The target is MobC, a plasmid mobilization relaxosome protein from Sphingobacteriaceae.

Target sequence: MPRRKAKECDLLQHKLQTRVNAAKFKQLSELAAKAANGSTSDLLRDILNNRQLVVHTVDKTLAEYMPELIRIRKEINAIGNNINQVTRYFNQCQEETKKIFFATRVAGLYEKSASKAEELLRVIEQLGERWLRK

Starting minibinder: DLEEFVEELLEIYEEEYKEVLGDKYEDFKREMRRLAERGDIAGLIVKLAQFKAIKRLMETKGISQEESTEFFSFLQEIFSQ

Folding the sequences together gives this model.
Amino acid sequence: MPRRKAKECDLLQHKLQTRVNAAKFKQLSELAAKAANGSTSDLLRDILNNRQLVVHTVDKTLAEYMPELIRIRKEINAIGNNINQVTRYFNQCQEETKKIFFATRVAGLYEKSASKAEELLRVIEQLGERWLRK
Amino acid sequence: DLEEFVEELLEIYEEEYKEVLGDKYEDFKREMRRLAERGDIAGLIVKLAQFKAIKRLMETKGISQEESTEFFSFLQEIFSQ
Repeated sequence: MPRRKAKECDLLQHKLQTRVNAAKFKQLSELAAKAANGSTSDLLRDILNNRQLVVHTVDKTLAEYMPELIRIRKEINAIGNNINQVTRYFNQCQEETKKIFFATRVAGLYEKSASKAEELLRVIEQLGERWLRK
Repeated sequence: DLEEFVEELLEIYEEEYKEVLGDKYEDFKREMRRLAERGDIAGLIVKLAQFKAIKRLMETKGISQEESTEFFSFLQEIFSQ
């Protein structure tokens, strides 16, 4: 019977090579040594998969806006989590006075989210202007 | 109900979404529904802000529908990380 085969799209068949200067090589080696697996190949694979803290180096324009996008997204995520939490308390609460408090709280969180969404929109517009002018 | 909210948005703004996103409209629609099923309010807010930013670029800078769909795809890559 044939052995189980991985899908073609899941195979690590293709090798990409490049050269780096000594300073960059030292930097990558130090980062790999601190990683849980410690492999330079694993570090590069994580970078290619765009893991946390890795800024895309393919476009200098993106590097300029990326920290701001990350900050705003984290703030929107935090607001969203708070909305979910307060909404659960509202749905579970039987006391009318507490329900009014939770409803007021949710309304305030939606207003904050609208303000952050506007901020995000402006940053995305600026990124688009530069991206599209290339 | 978040799913009902999303279905109302898609129904009301279908022509606008199609005009801006072209062949990416079906992907946008599918992702909006998925986010609603998961209760992901933050994801929906981000997705709608992305759309609104692209629409403003079309209106103010005159970018084409093709440029809009390319930028939308790029944004999906960035925000999936």

Every structure and outcome we discuss is computed, and nothing comes from a binding experiment.

## Mutant 1: V46F

We begin with V46F, which is expected to be a weaker binder. On the binder's third helix, V46 rests against the target's I76 and L120. With phenylalanine, the binder cannot be placed reliably, perhaps because the ring is too bulky. The starting design remains our parent.

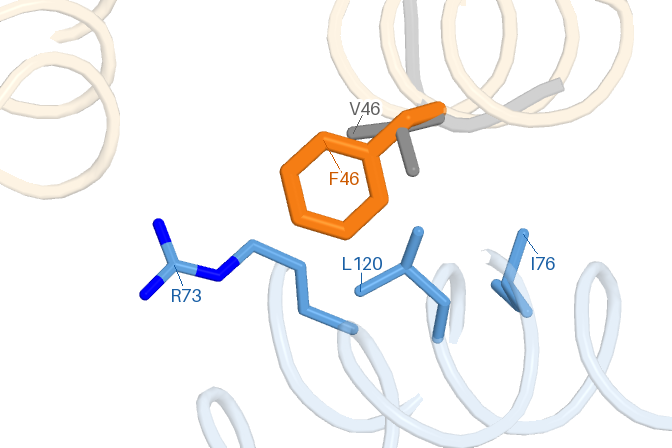
V46F, with the old side chain in gray, the new in orange, and target residues R73, I76 and L120 in blue. Dashes in these pictures mark polar contacts in a single prediction; the text goes by what most predictions agree on, which may be fewer bonds.

## Mutant 2: A53T

Further along that helix, A53T comes out behind in the prediction. The alanine meets target I124, and threonine leaves the binding mode uncertain. A branched, polar side chain probably fits poorly here.

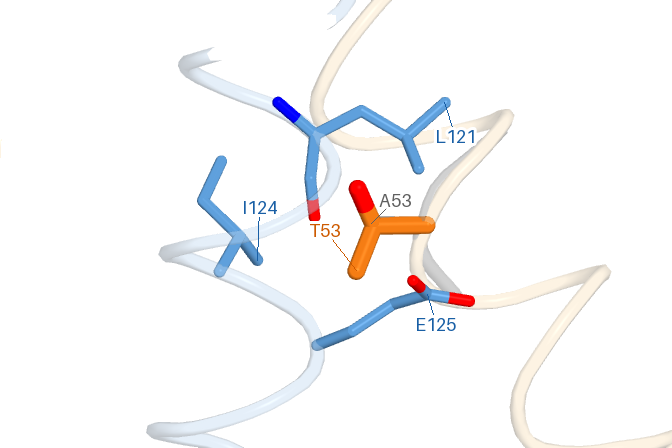
A53T, overlaid on the parent's pose, near target L121, I124 and E125.

## Mutant 3: F71K

On helix 4, F71K is predicted to be very harmful. The ring lies against target I124, L127, G128 and W131. Lysine would bring a charge into that greasy patch, which may explain why no convincing complex emerges.

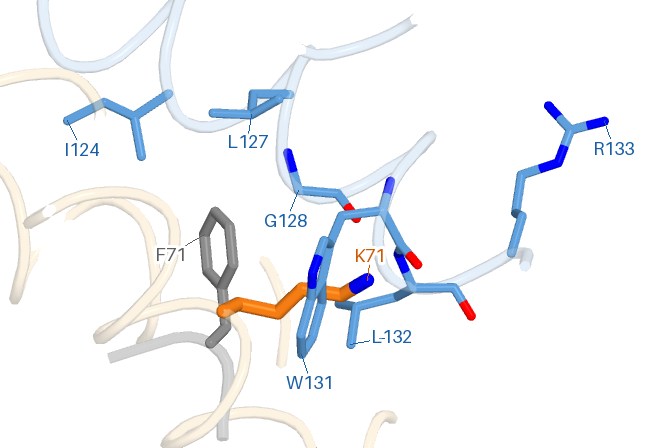
F71K, overlaid on the parent's pose, near target I124, L127, G128 and W131.

## Mutant 4: E67K/F74P

The prediction puts E67K/F74P far behind. In the parent, E67 touches target L132, and F74 touches target L62 and W131. The mutant has no dependable placement. Proline may disrupt helix 4, but we cannot separate that from the charge reversal.

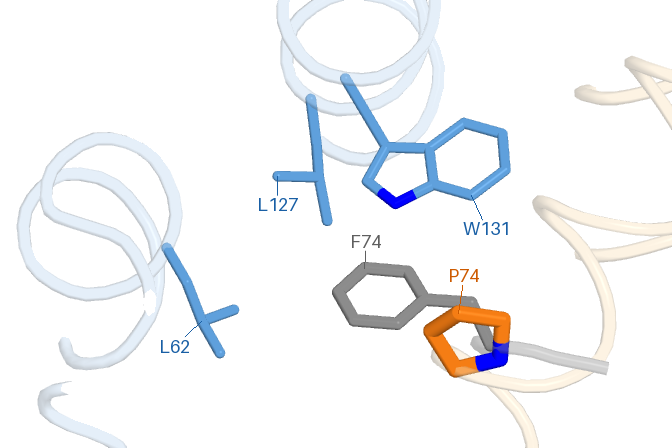
F74P, overlaid on the parent's pose, near target L62, L127 and W131.

## Mutant 5: I63M

I63M, in the loop between these helices, is predicted to be helpful. Isoleucine reaches only target L132, while the longer, flexible methionine also reaches W131, plausibly covering more hydrophobic surface. Binder E67 picks up W131 too, and R56 gains a salt bridge to target E125. This becomes the parent.

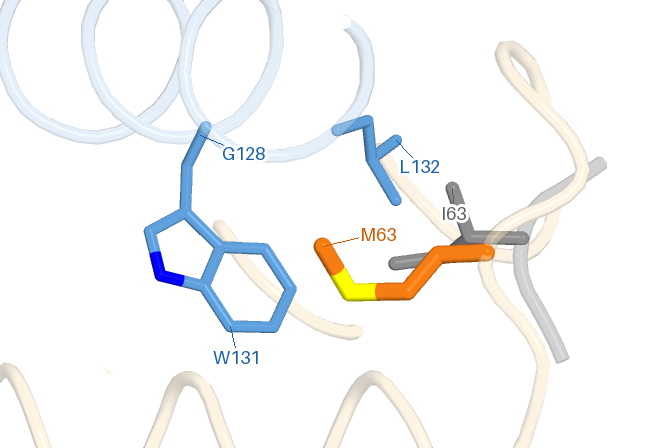
I63M beside target G128, W131 and L132.

## Mutant 6: V46I/K52L/R56E

V46I/K52L/R56E, all on helix 3, comes out about level in the prediction. I46 keeps valine's contacts, and L52 settles against target L121, which lysine only grazes. E56, however, trades the salt bridge for a like charge near target E125. Gains and losses may cancel, and we keep the parent.

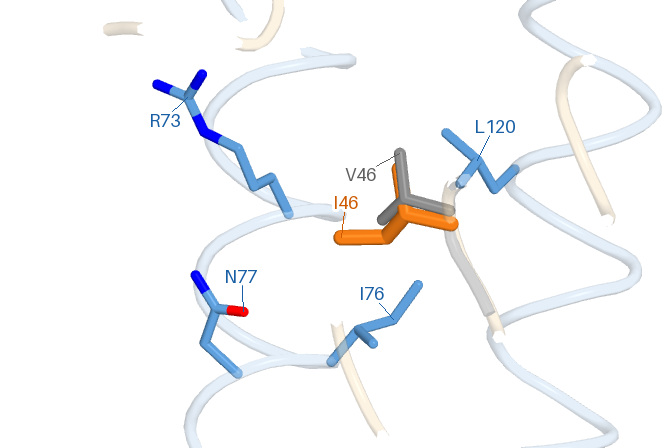
V46I among target R73, I76, N77 and L120.

## Mutant 7: S64T/F74L

S64T/F74L is predicted to be harmless, but is not carried forward. Loop position 64 has no lasting target contact either way. F74 now meets target L62, L127 and W131, whereas leucine just brushes W131. Binder L57 gains target E129, so either the ring is dispensable or other changes compensate.

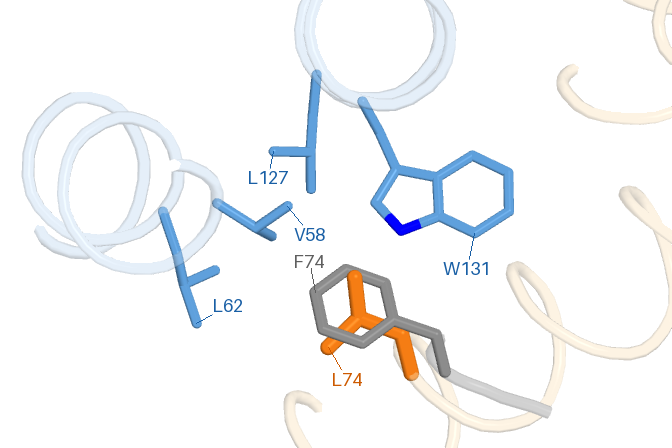
F74L with target V58, L62, L127 and W131.

## Mutant 8: I41Y/I45L/E67Q

With I41Y/I45L/E67Q, we expect a much stronger binder, and it becomes the parent. Early in helix 3, I41 only skims the target, but tyrosine lies against I83, Y110 and S113 and hydrogen-bonds to that serine. Position 45 shifts from target I76 to S113 while keeping A117, and Q67 retains glutamate's contacts. The tyrosine looks important, though this mutant cannot apportion credit.

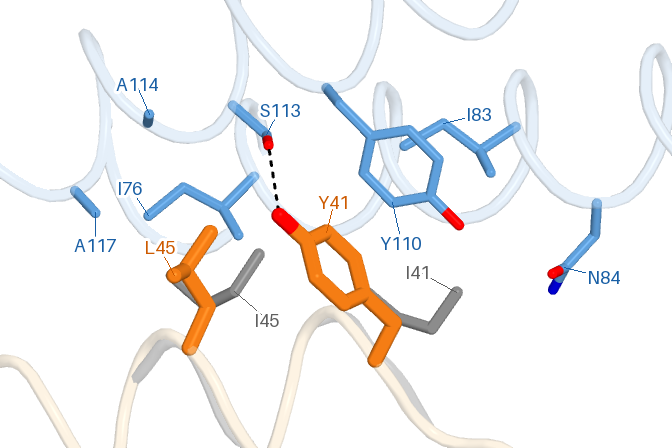
I41Y and I45L with target I76, I83, Y110, S113 and A117.

## Mutant 9: A53E

A53E falls far behind in the prediction. A charged side chain replaces the methyl group facing target I124, and the docking becomes unreliable. Together with the threonine result, this suggests a tight, nonpolar spot.

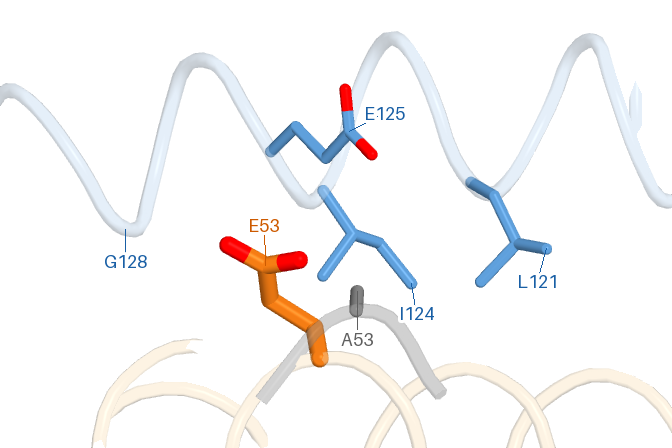
A53E near target L121, I124, E125 and G128.

## Mutant 10: Y41I/Q67E

Reverting two positions with Y41I/Q67E is predicted to be harmful. Position 41 keeps only target I83, losing its hydrogen bond, and position 67 lets go of target W131. Binder L45 also loses target S113 and A117, hinting that tyrosine helps seat this stretch of helix.

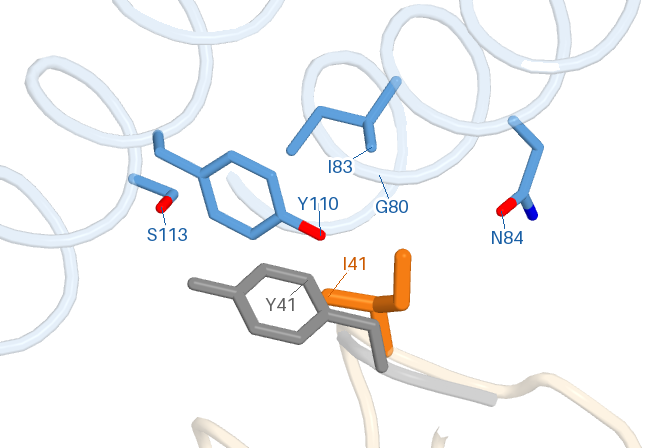
Y41I with target G80, I83, N84, Y110 and S113.

## Mutant 11: A53E/R56N/F71L

A53E/R56N/F71L is expected to be a much weaker binder. It puts charge beside target I124, removes the salt bridge to target E125, and shrinks the side chain facing target L127 and W131. No trustworthy arrangement results. A53E alone does comparable predicted damage, so we learn little about the other swaps.

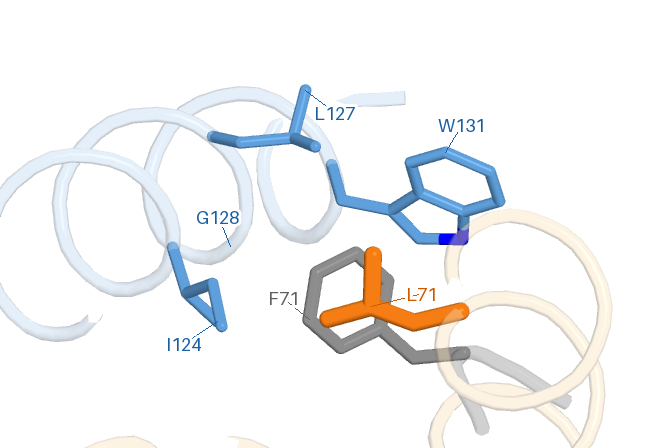
F71L beside target I124, L127, G128 and W131.

## Mutant 12: Q81N

At the binder's C-terminus, Q81N makes essentially no difference to the prediction. Glutamine has only a glancing contact with target R73, and the shorter asparagine has no steady partner, so little seems to be at stake. The parent stays.

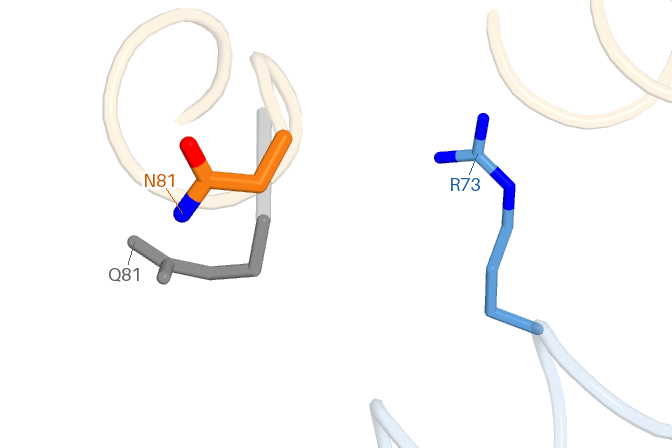
Q81N near target R73.

## Mutant 13: K47L/Q67E

K47L/Q67E comes out ahead in the prediction and becomes the parent. Position 47, on helix 3, does not consistently touch the target before or after. Position 67 keeps target L132 but loses W131. Elsewhere, binder I78 gains target L69, while Y41 loses some contact with target S113. These changes do not clearly explain the gain.

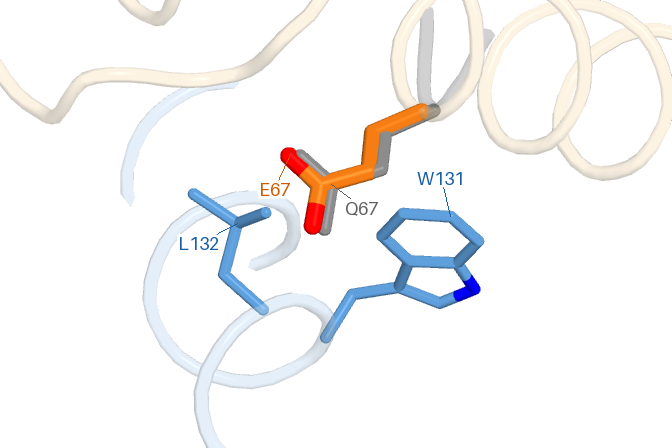
Q67E beside target W131 and L132.

## Mutant 14: A42G/F79L

The predicted effect of A42G/F79L is neutral, leaving the parent in place. On helix 3, glycine loosens alanine's contact with target I76 and N77. On helix 4, L79 gives up target L120 and I124 but keeps L69 and R73, including the backbone hydrogen bond to R73. Notice that binder Y41 also loses its hydrogen bond, with no evident net cost.

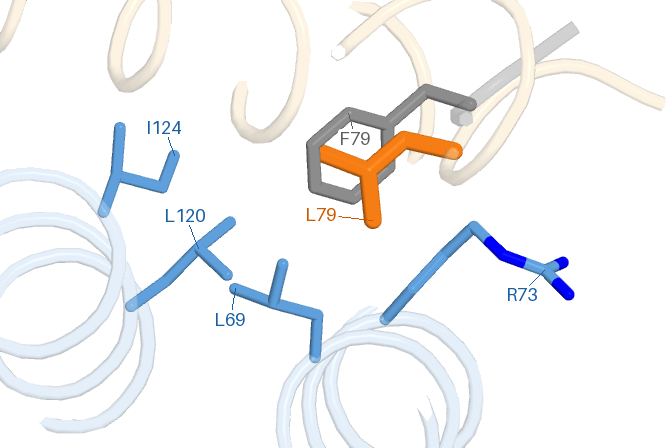
F79L with target L69, R73, L120 and I124.

## Mutant 15: G39N/E77I

G39N/E77I is expected to bind about as well as the parent, which we keep. Neither original residue holds a steady target contact. Afterwards, N39 in its loop just grazes target N84, and I77 on helix 4 still lacks a regular partner. Binder I78 and F79 both lose target L69, apparently a tolerable loss.

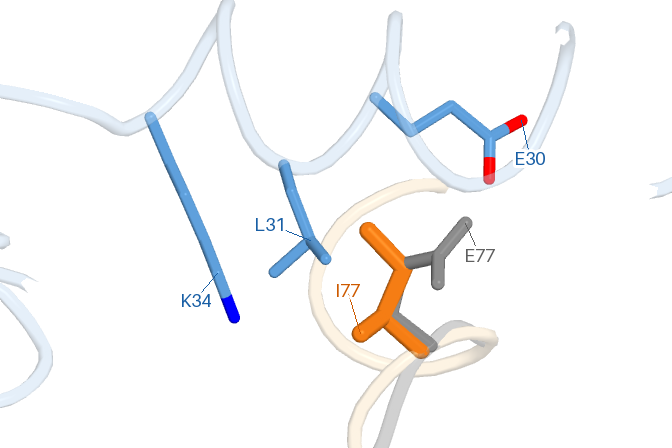
E77I, with the parent overlaid on the new pose, and target E30, L31 and K34.

## Mutant 16: Y41I

On its own, Y41I is predicted to be very harmful. Firm contact with target I83 and Y110 dwindles to a light touch, and the hydrogen bond to S113 disappears. Binder L45 loses target S113 as well. This isolates the tyrosine's value, and given mutant 14, its ring may matter more than its hydrogen bond.

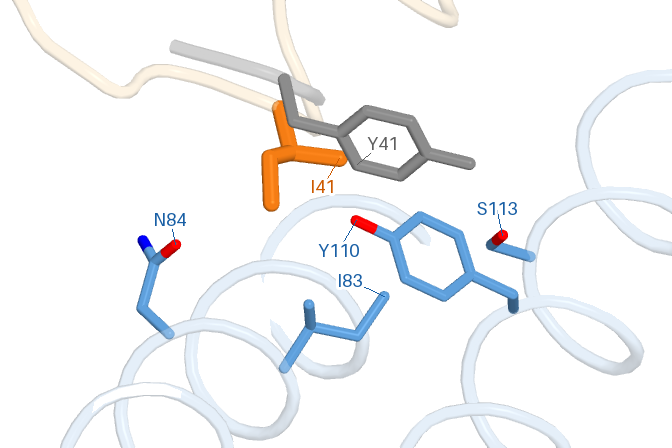
Y41I beside target I83, N84, Y110 and S113.

## Mutant 17: Y41I/L45I/M63I

Y41I/L45I/M63I restores three starting residues and lands far behind in the prediction. Position 41 loses target Y110 and S113, position 45 moves from target S113 to I76, and position 63 loses target W131. Removing tyrosine could suffice to explain this, so the other swaps' shares remain unknown.

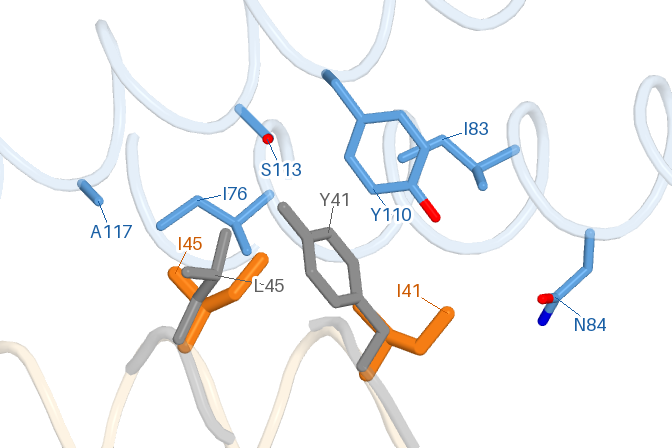
L45I and Y41I with target I76, I83, Y110, S113 and A117.

## What the predictions favor

The best design overall is mutant 13, which carries I41Y/I45L/K47L/I63M relative to the start. It has a confidently modelled interface and is expected to be a much stronger binder than the starting design.

Final sequence: DLEEFVEELLEIYEEEYKEVLGDKYEDFKREMRRLAERGDYAGLLVLLAQFKAIKRLMETKGMSQEESTEFFSFLQEIFSQ

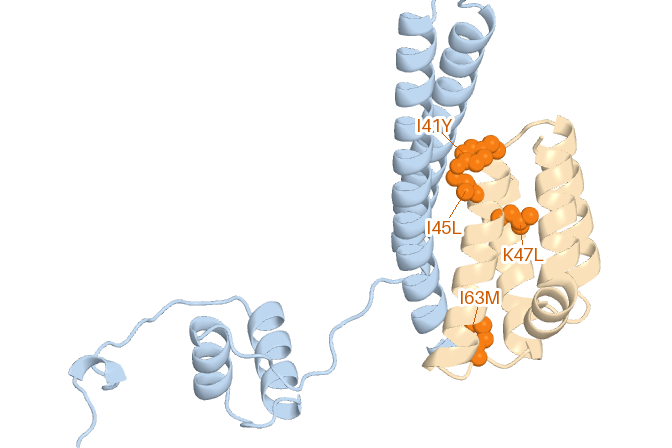
The final complex, with the target in pale blue, the binder in pale orange, and side chains that differ from the start as orange spheres.

So what does MobC want? The predictions favor two helices presenting a largely hydrophobic face. At one end, they favor tyrosine at binder position 41, against target I83, Y110 and S113. At the other, they favor methionine at 63, reaching target W131 and L132, and phenylalanine at 71, covering the patch from target I124 to W131. In between, position 53 suits a small alanine, and 46 suits valine or apparently isoleucine.

Binder L45 and L47 arrive alongside other swaps, so their individual worth is unsettled. The same caution applies to the salt bridges from binder R56 and K61 to target E125 and E129, which are never tested alone. Positions 74 and 79 tolerate leucine in the combinations tried.

The predictions warn against a bulky ring at 46, larger polar or charged residues at 53, lysine at 71, a return to isoleucine at 41, and probably proline within helix 4.